Substitutions in a minibinder against a Hungatella thioredoxin-like protein

A tryptophan, set in a loop between two tyrosines, was the most distinctive residue of the target site. It belonged to a thioredoxin-like fold domain-containing protein from Hungatella, against which variants of a 79-residue minibinder were compared. All structures and outcomes here were predicted by computation and, though plausible, were not checked by experiment.

The target, possibly one domain of the full protein: MKKVLMMIQESCPYCRQALRMMDELKAERPEFQAVEVKIVDENREKAFADSLDYWYVPTYFVDGVKVHEGVLTVDKVRKVYERALDL

The starting binder: QFYQYVKKLYKKMKYILKNEGKNMPKEAAEEFERIANQMLEAGKNAGHSKEYKNEKIKRKLLESKHSKYLKPYIPLILQ

The predicted pose of the binder on its target:
């Protein structure tokens, strides 16, 4: 199972939307609950954030590979989970 | 709306590269262009404020290994 990193900004409404979509998907697809997502605020971890190849939150990395950047749809969040599970 | 602002920043960077690219090492000019292209692509799906976008381009230029050649242009990009 691959590790997921989600870069956020605490005040970002698009990040909150993505978090709600993650909760909805875990409720619909119980296998997604096994995927651990590390959530990091870019303002709390500035040096770490600067080391990563991304521009805008929310951004997902799966095993260090950026798989999505920017505003999300439920389908795009589903694809992050599927990538982490090798589906 | 916000993509138009990213396009504005991109156009400023391309103009700077055209007029000042010879005044940089080749690798620094290539990095400047790469940053501009990355910003434009990422901006297609971004909904953030102008202030957030300004801070991001500033951070990208300052954190570059070529920052001493690129950082003088930050004020021109953001004016």
């Amino acid at each position: 199972m691959k590790k997921v990193l989600m870069m956020i900004q605490e005040s970002c409404p698009y990040c909150r939307q993505a978090l709600r979509m993650m909760d909805e998907l875990k409720a619909e697809r119980p296998e997604f609950q096994a995927v651990e997502v590390k959530i990091v605020d870019e303002n709390r971890e500035k040096a770490f954030a600067d080391s990563l190849d991304y521009w805008y939150v929310p951004t997902y990395f799966v095993d260090g590979v950026k798989v999505h950047e920017g505003v999300l749809t439920v389908d795009k969040v589903r694809k992050v989970y599927e990538r982490a599970l090798d589906l | 709306q916000f993509y138009q602002y990213v396009k504005k920043l991109y156009k400023k960077m391309k103009y700077i590269l055209k007029n000042e690219g010879k005044n940089m090492p080749k690798e620094a000019a290539e990095e400047f262009e790469r940053i501009a292209n990355q910003m434009l692509e990422a901006g297609k799906n971004a909904g953030h404020s102008k202030e957030y976008k300004n801070e991001k381009i500033k951070r990208k230029l300052l954190e570059s290994k070529h920052s001493k050649y690129l950082k003088p242009y930050i004020p021109l990009i953001l004016q």

The binder met the target with its second and third helices and the loop between them. Each variant was built on the running best, initially the starting design, and compared with it.

The first variant carried Lys56→Tyr in the binder's third helix. This lysine formed a salt bridge with target Glu42, hydrogen-bonded to the backbone of target Trp55, and lay against target Trp55 and Tyr56. The variant came out far behind in the prediction and could not be placed reliably on the target. Tyrosine has neither the positive charge nor the flexibility of lysine, so it probably could not maintain these interactions.

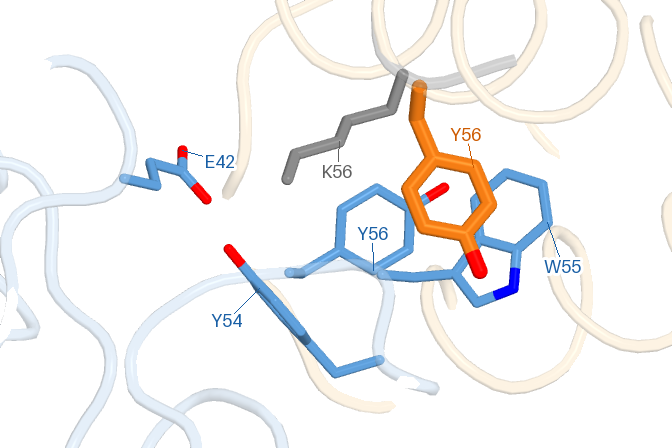
Binder Lys56→Tyr is laid onto the earlier design's pose, with the old side chain gray, the new one orange, and target Glu42, Tyr54, Trp55 and Tyr56 blue. The close-ups each come from a single predicted structure, whose polar contacts are dashed; the discussion ignores those that don't recur across predictions.

One turn along the same helix, Lys60→Val replaced a lysine that hydrogen-bonded to the backbone of target Tyr54 and rested against target Trp55. Predicted binding was reduced, and no dependable arrangement of the complex emerged. A likely reason was that the short valine side chain could neither reach as far nor donate a hydrogen bond.

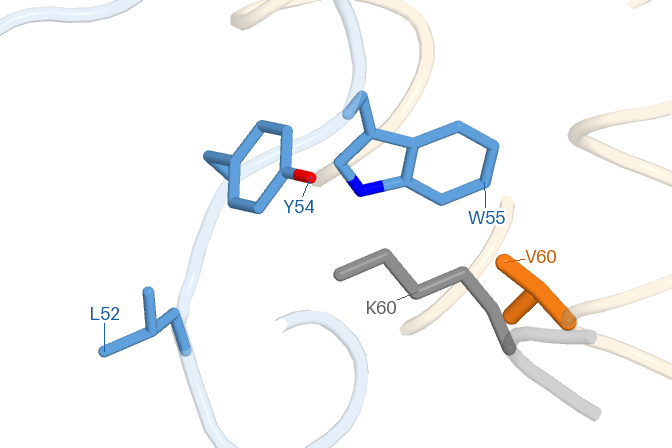
Binder Lys60→Val is shown with target Leu52, Tyr54 and Trp55.

In the binder's second helix, Ile35→Glu changed another residue in contact with target Trp55. The predicted effect was strongly negative, and the binder's position became uncertain. Putting a carboxylate beside the indole ring probably sacrificed hydrophobic contact while making that surface harder to strip of water.

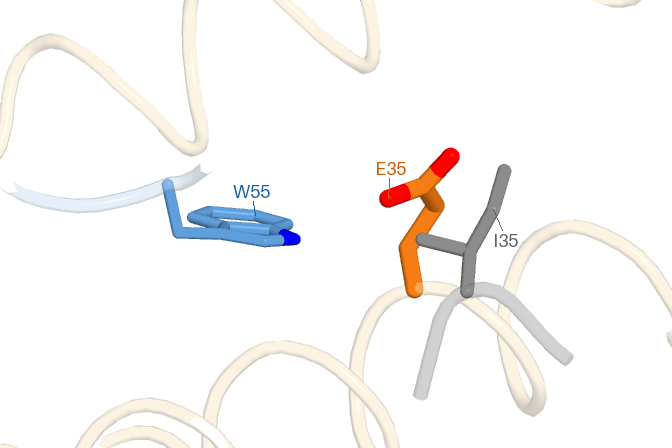
Binder Ile35→Glu appears beside target Trp55.

Glu63→Lys reversed a charge in the binder's third helix, where the glutamate had touched target Asp50, itself negative. This variant came out far ahead in the prediction and became the running best. The lysine still touched the aspartate, though no salt bridge was seen. The gain therefore probably came from removing repulsion and offering a more suitable charge, which can help even without a close ion pair.

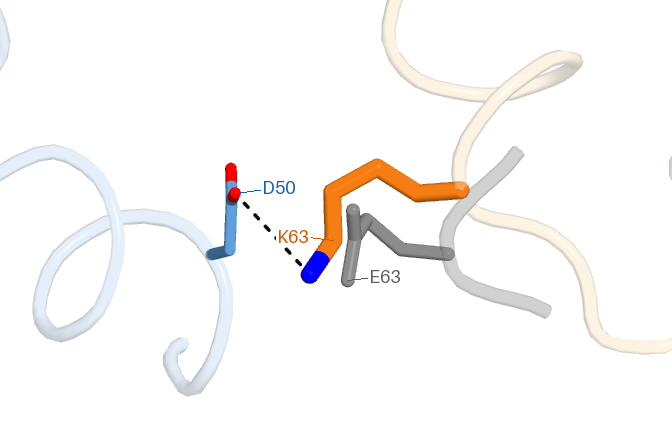
Binder Glu63→Lys is drawn with target Asp50.

Ile35→Met + Gly47→Val altered the binder's second helix and the loop after it. The isoleucine lay against target Trp55, while the glycine's backbone hydrogen-bonded to target Tyr14. The modelled interface improved, and both substitutions were carried forward. The methionine only grazed the tryptophan, and the valine traded the hydrogen bond for packing against target Tyr14. Binder Phe2, Met39 and His48 gained contact with target Tyr56, whereas binder Lys56 lost it and binder Gln38 left the tryptophan. Added nonpolar surface in the loop may have helped, but neither substitution was tested alone.

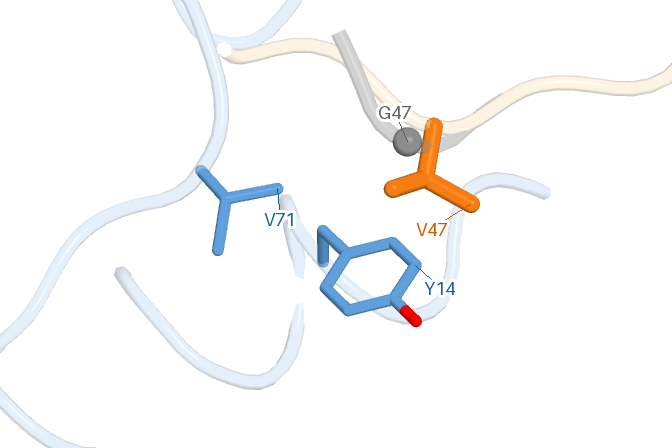
Binder Gly47→Val is shown with target Tyr14 and Val71.

The next variant combined Met39→Arg + Lys60→Arg. Both original binder residues touched target Trp55; the methionine's backbone also hydrogen-bonded to target Tyr56, and the lysine bonded to the backbone of target Tyr54. Predicted binding was greatly reduced. Yet both arginines stayed against the tryptophan, with binder Arg39 packing and hydrogen-bonding with target Tyr56, and binder Arg60 bonding to the backbone of target Leu52 and Tyr54. Elsewhere, binder Lys53 parted from target Tyr56 and binder Lys63 from target Asp50. These contacts did not readily explain so large a drop, and the plausible-looking new hydrogen bonds were a poor guide to the outcome.

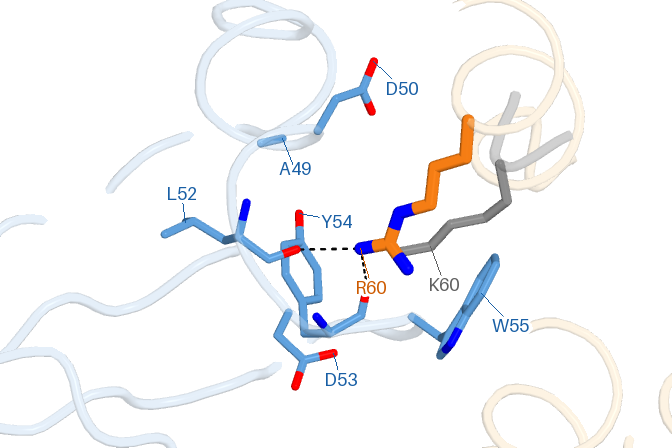
Binder Lys60→Arg is pictured with target residues including Asp50, Leu52, Tyr54 and Trp55.

Lys53→Ser shortened a side chain in the binder's third helix that leaned on target Tyr56. The predicted effect was positive, and the serine joined the running best. It made little contact with the tyrosine itself, but binder Lys56 returned to that ring, and binder Met35 and Gln38 settled against target Trp55. Binder Met39 lost its backbone hydrogen bond, and binder Tyr52 its packing with target Val57. On balance, the smaller residue may have let its neighbours fit better around the aromatic pair.

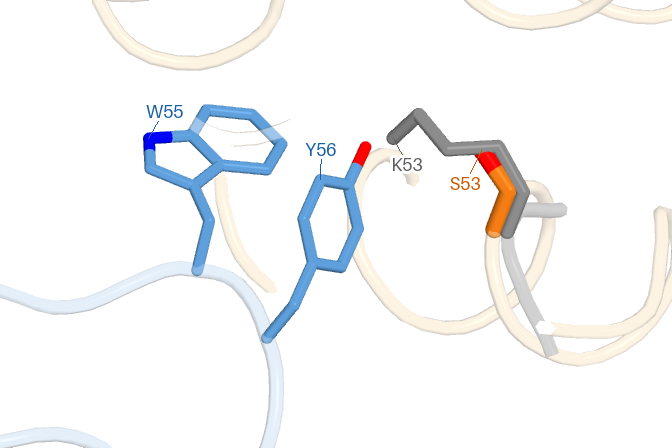
Binder Lys53→Ser appears with target Trp55 and Tyr56.

Gln1→Asp + Gly43→Ala changed the binder's first residue, which had no lasting target contact, and a second-helix glycine that only brushed target Tyr56. Predicted binding was essentially unchanged, so the running best stood. The aspartate likewise found no steady partner and the alanine remained at the edge of the tyrosine, which probably explained the lack of effect.

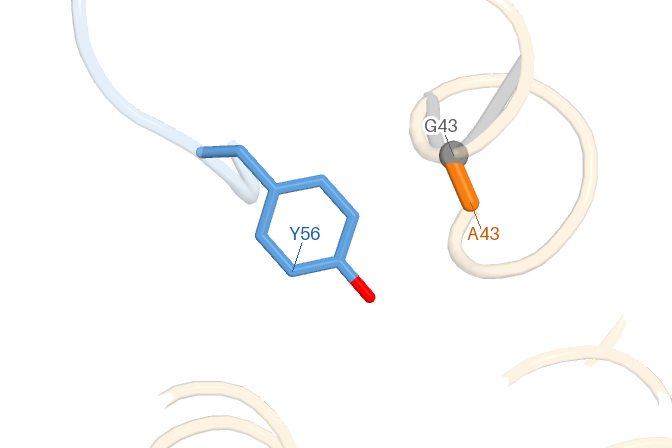
Binder Gly43→Ala is drawn beside target Tyr56.

In the binder's third helix, Ser53→Asp + Lys60→Tyr replaced the serine that grazed target Tyr56 and the lysine that met target Trp55 and the backbone of target Tyr54. The modelled interface deteriorated sharply, leaving no trustworthy placement. Losing the lysine had already been costly alone and probably contributed, but the aspartate's share could not be separated.

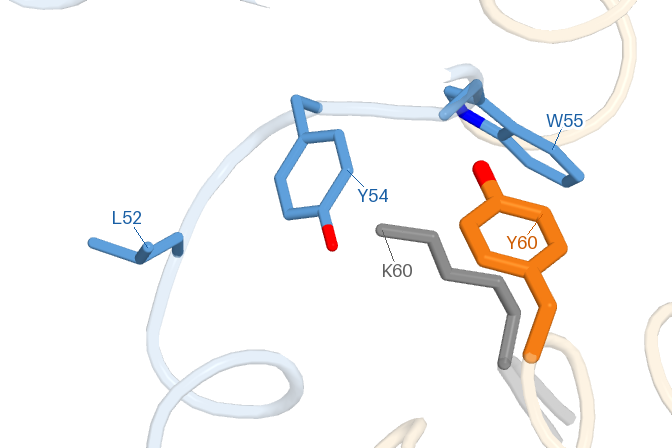
Binder Lys60→Tyr is laid onto the earlier design's pose, with target Leu52, Tyr54 and Trp55.

Met39→Arg + Gly43→Gln changed successive turns of the binder's second helix, where the methionine touched target Trp55 and the glycine lay just within reach of target Tyr56. This pair came out far behind in the prediction, with no reliable complex to inspect. Both variants containing binder Arg39 had thus fared badly, suggesting that a charged group suited this packing position poorly. The arginine was never tested alone, however, and the glutamine might also have crowded the tyrosine.

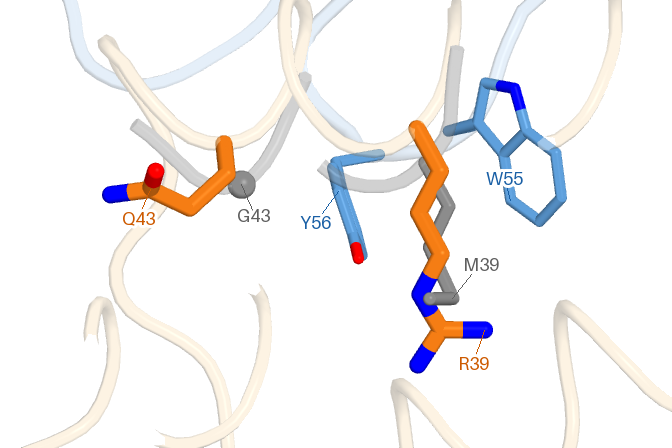
Binder Met39→Arg + Gly43→Gln is shown with target Trp55 and Tyr56.

Another variant paired Phe2→His + Asn45→Leu. The phenylalanine, in the binder's first helix, touched target Tyr56. The asparagine, in the second, lay against target Gly70 and hydrogen-bonded through its side chain to the backbone of target Glu69 and Val71. The predicted effect was negative. Histidine preserved the tyrosine contact, but leucine kept only a backbone-to-backbone bond with target Val71, and binder Lys56 slipped off target Tyr56. Loss of the amide's hydrogen bonds was a plausible cause, since a leucine side chain cannot satisfy exposed backbone groups, although the histidine may have contributed.

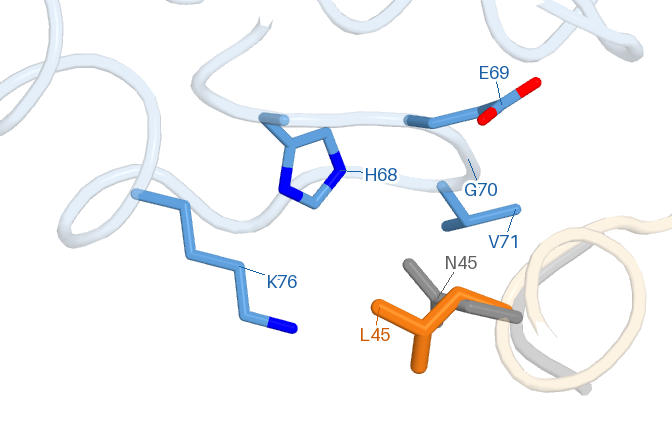
Binder Asn45→Leu appears with target His68, Glu69, Gly70, Val71 and Lys76.

Ile57→Val trimmed a carbon from a residue in the binder's third helix that rested on target Trp55. The variant came out about level in the prediction and was not kept. Valine still touched the tryptophan; binder Met35 and Gln38 no longer did, while binder Ala42 gained contact with target Glu69. A similar branched, nonpolar side chain apparently sufficed here.

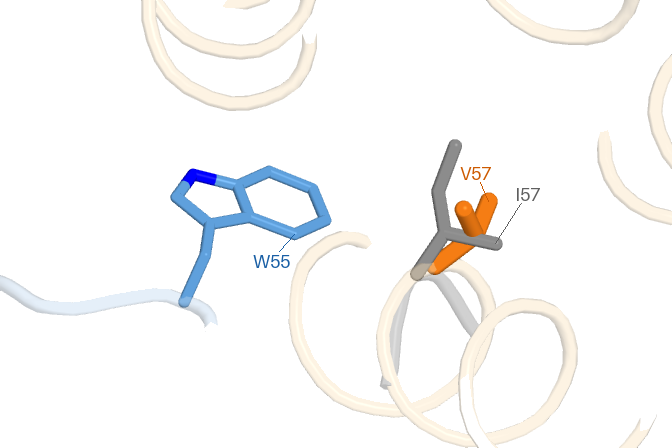
Binder Ile57→Val is pictured beside target Trp55.

Gly43→Ala + His66→Asp involved the binder glycine at the fringe of target Tyr56 and a binder loop histidine with no persistent target contact. The predicted effect was roughly neutral, and neither substitution was retained. The alanine scarcely met the tyrosine and the aspartate had no stable partner, although binder Met35 lost contact with target Trp55. Alanine again seemed tolerated without adding anything.

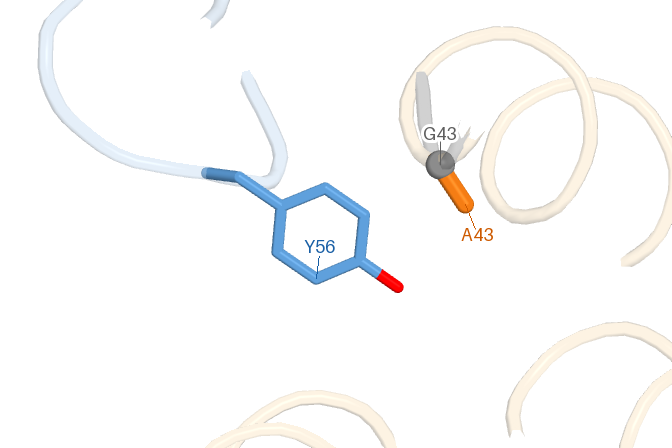
Binder Gly43→Ala is shown next to target Tyr56.

In the binder's connecting loop, His48→Val replaced a residue that lay against target Tyr56 and Val57 and hydrogen-bonded to the latter's backbone. The modelled interface deteriorated. Valine retained only the tyrosine contact. Binder Tyr52 and Lys56 also lost their hydrogen bonds to the target backbone, although binder Ser53 gained one to target Tyr56. The histidine, able both to pack and to hydrogen-bond, probably helped align its neighbours along the target loop.

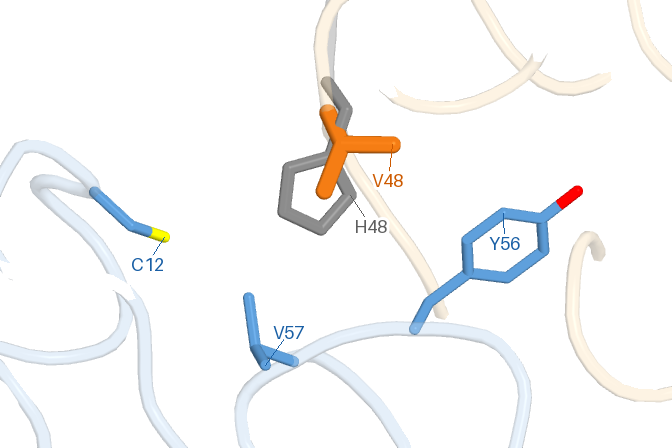
Binder His48→Val is drawn with target Cys12, Tyr56 and Val57.

Phe2→Arg + Arg59→Ala exchanged the binder phenylalanine on target Tyr56 and a third-helix arginine that touched target Lys46 and formed a salt bridge with target Asp50. Predicted binding was much reduced, and the binder could not be positioned with confidence. Alanine could not have kept the salt bridge, and arginine might have been a poor replacement for an aromatic ring; either or both could have been responsible.

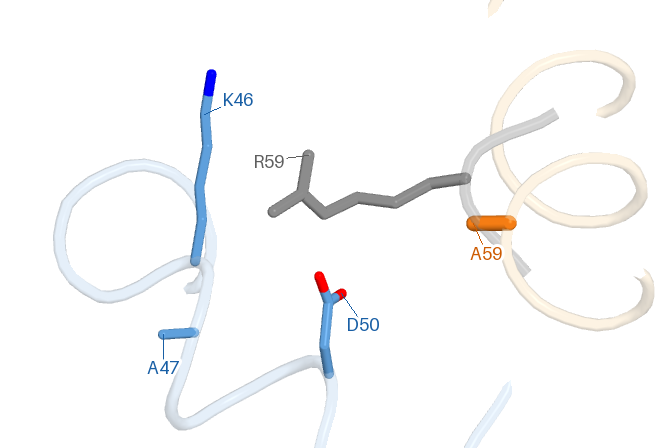
Binder Arg59→Ala appears with target Lys46, Ala47 and Asp50.

Lys60→Glu reversed the charge of the binder lysine that bonded to the backbone of target Tyr54 and lay along target Trp55. The variant fell far behind in the prediction. Glutamate still touched the tryptophan but lost the hydrogen bond. Binder Met35 also left the tryptophan and binder Tyr52 lost its backbone bond to target Val57, while binder Lys63 gained one to target Asp50. Like valine, glutamate could not donate to a backbone carbonyl, and its charge near target Asp50 and Asp53 probably added a further penalty.

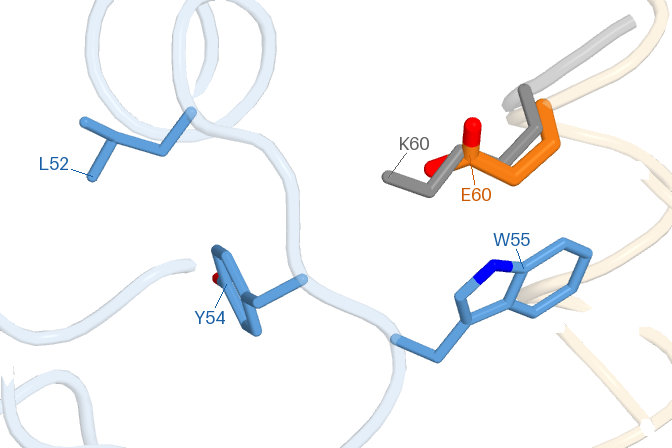
Binder Lys60→Glu is shown with target Leu52, Tyr54 and Trp55.

The best design overall carried Ile35→Met + Gly47→Val + Lys53→Ser + Glu63→Lys. It came out far ahead of the starting binder in the prediction, and its interface was modelled with confidence.

Its sequence: QFYQYVKKLYKKMKYILKNEGKNMPKEAAEEFERMANQMLEAGKNAVHSKEYSNEKIKRKLLKSKHSKYLKPYIPLILQ

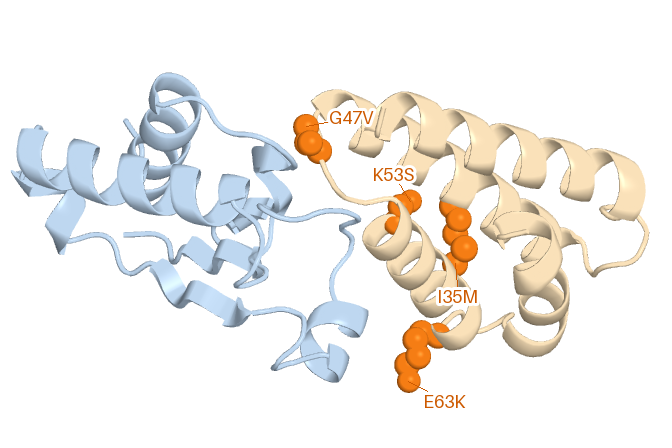
The whole final complex is shown with the target pale blue, the binder pale orange, and the side chains that differ from the start as orange spheres.

The predictions favored a binder that covered target Trp55 and Tyr56 with largely nonpolar surface. Binder Met35, Gln38, Met39, Ala42 and Ile57 surrounded the tryptophan, along with the long side chains of binder Lys56 and Lys60, while binder Phe2 and Ala46 helped cover the tyrosine. On the binder, serine was preferred to lysine at position 53, valine was tolerated at 57 and alanine at 43, and Val47 against target Tyr14 was favored in combination with Met35.

Around this core, the predictions favored hydrogen bonds to the target backbone from binder Asn45, His48, Tyr52, Lys56 and Lys60. They also favored positive charge along the third helix, with binder Lys56 facing target Glu42 and binder Arg59 and Lys63 facing target Asp50. They argued against acidic residues at binder positions 35, 60 and 63, against giving up binder Lys56, Lys60 or His48 for less polar side chains and, on the weaker evidence of paired substitutions, against arginine at binder position 39 or the loss of binder Asn45 or Arg59.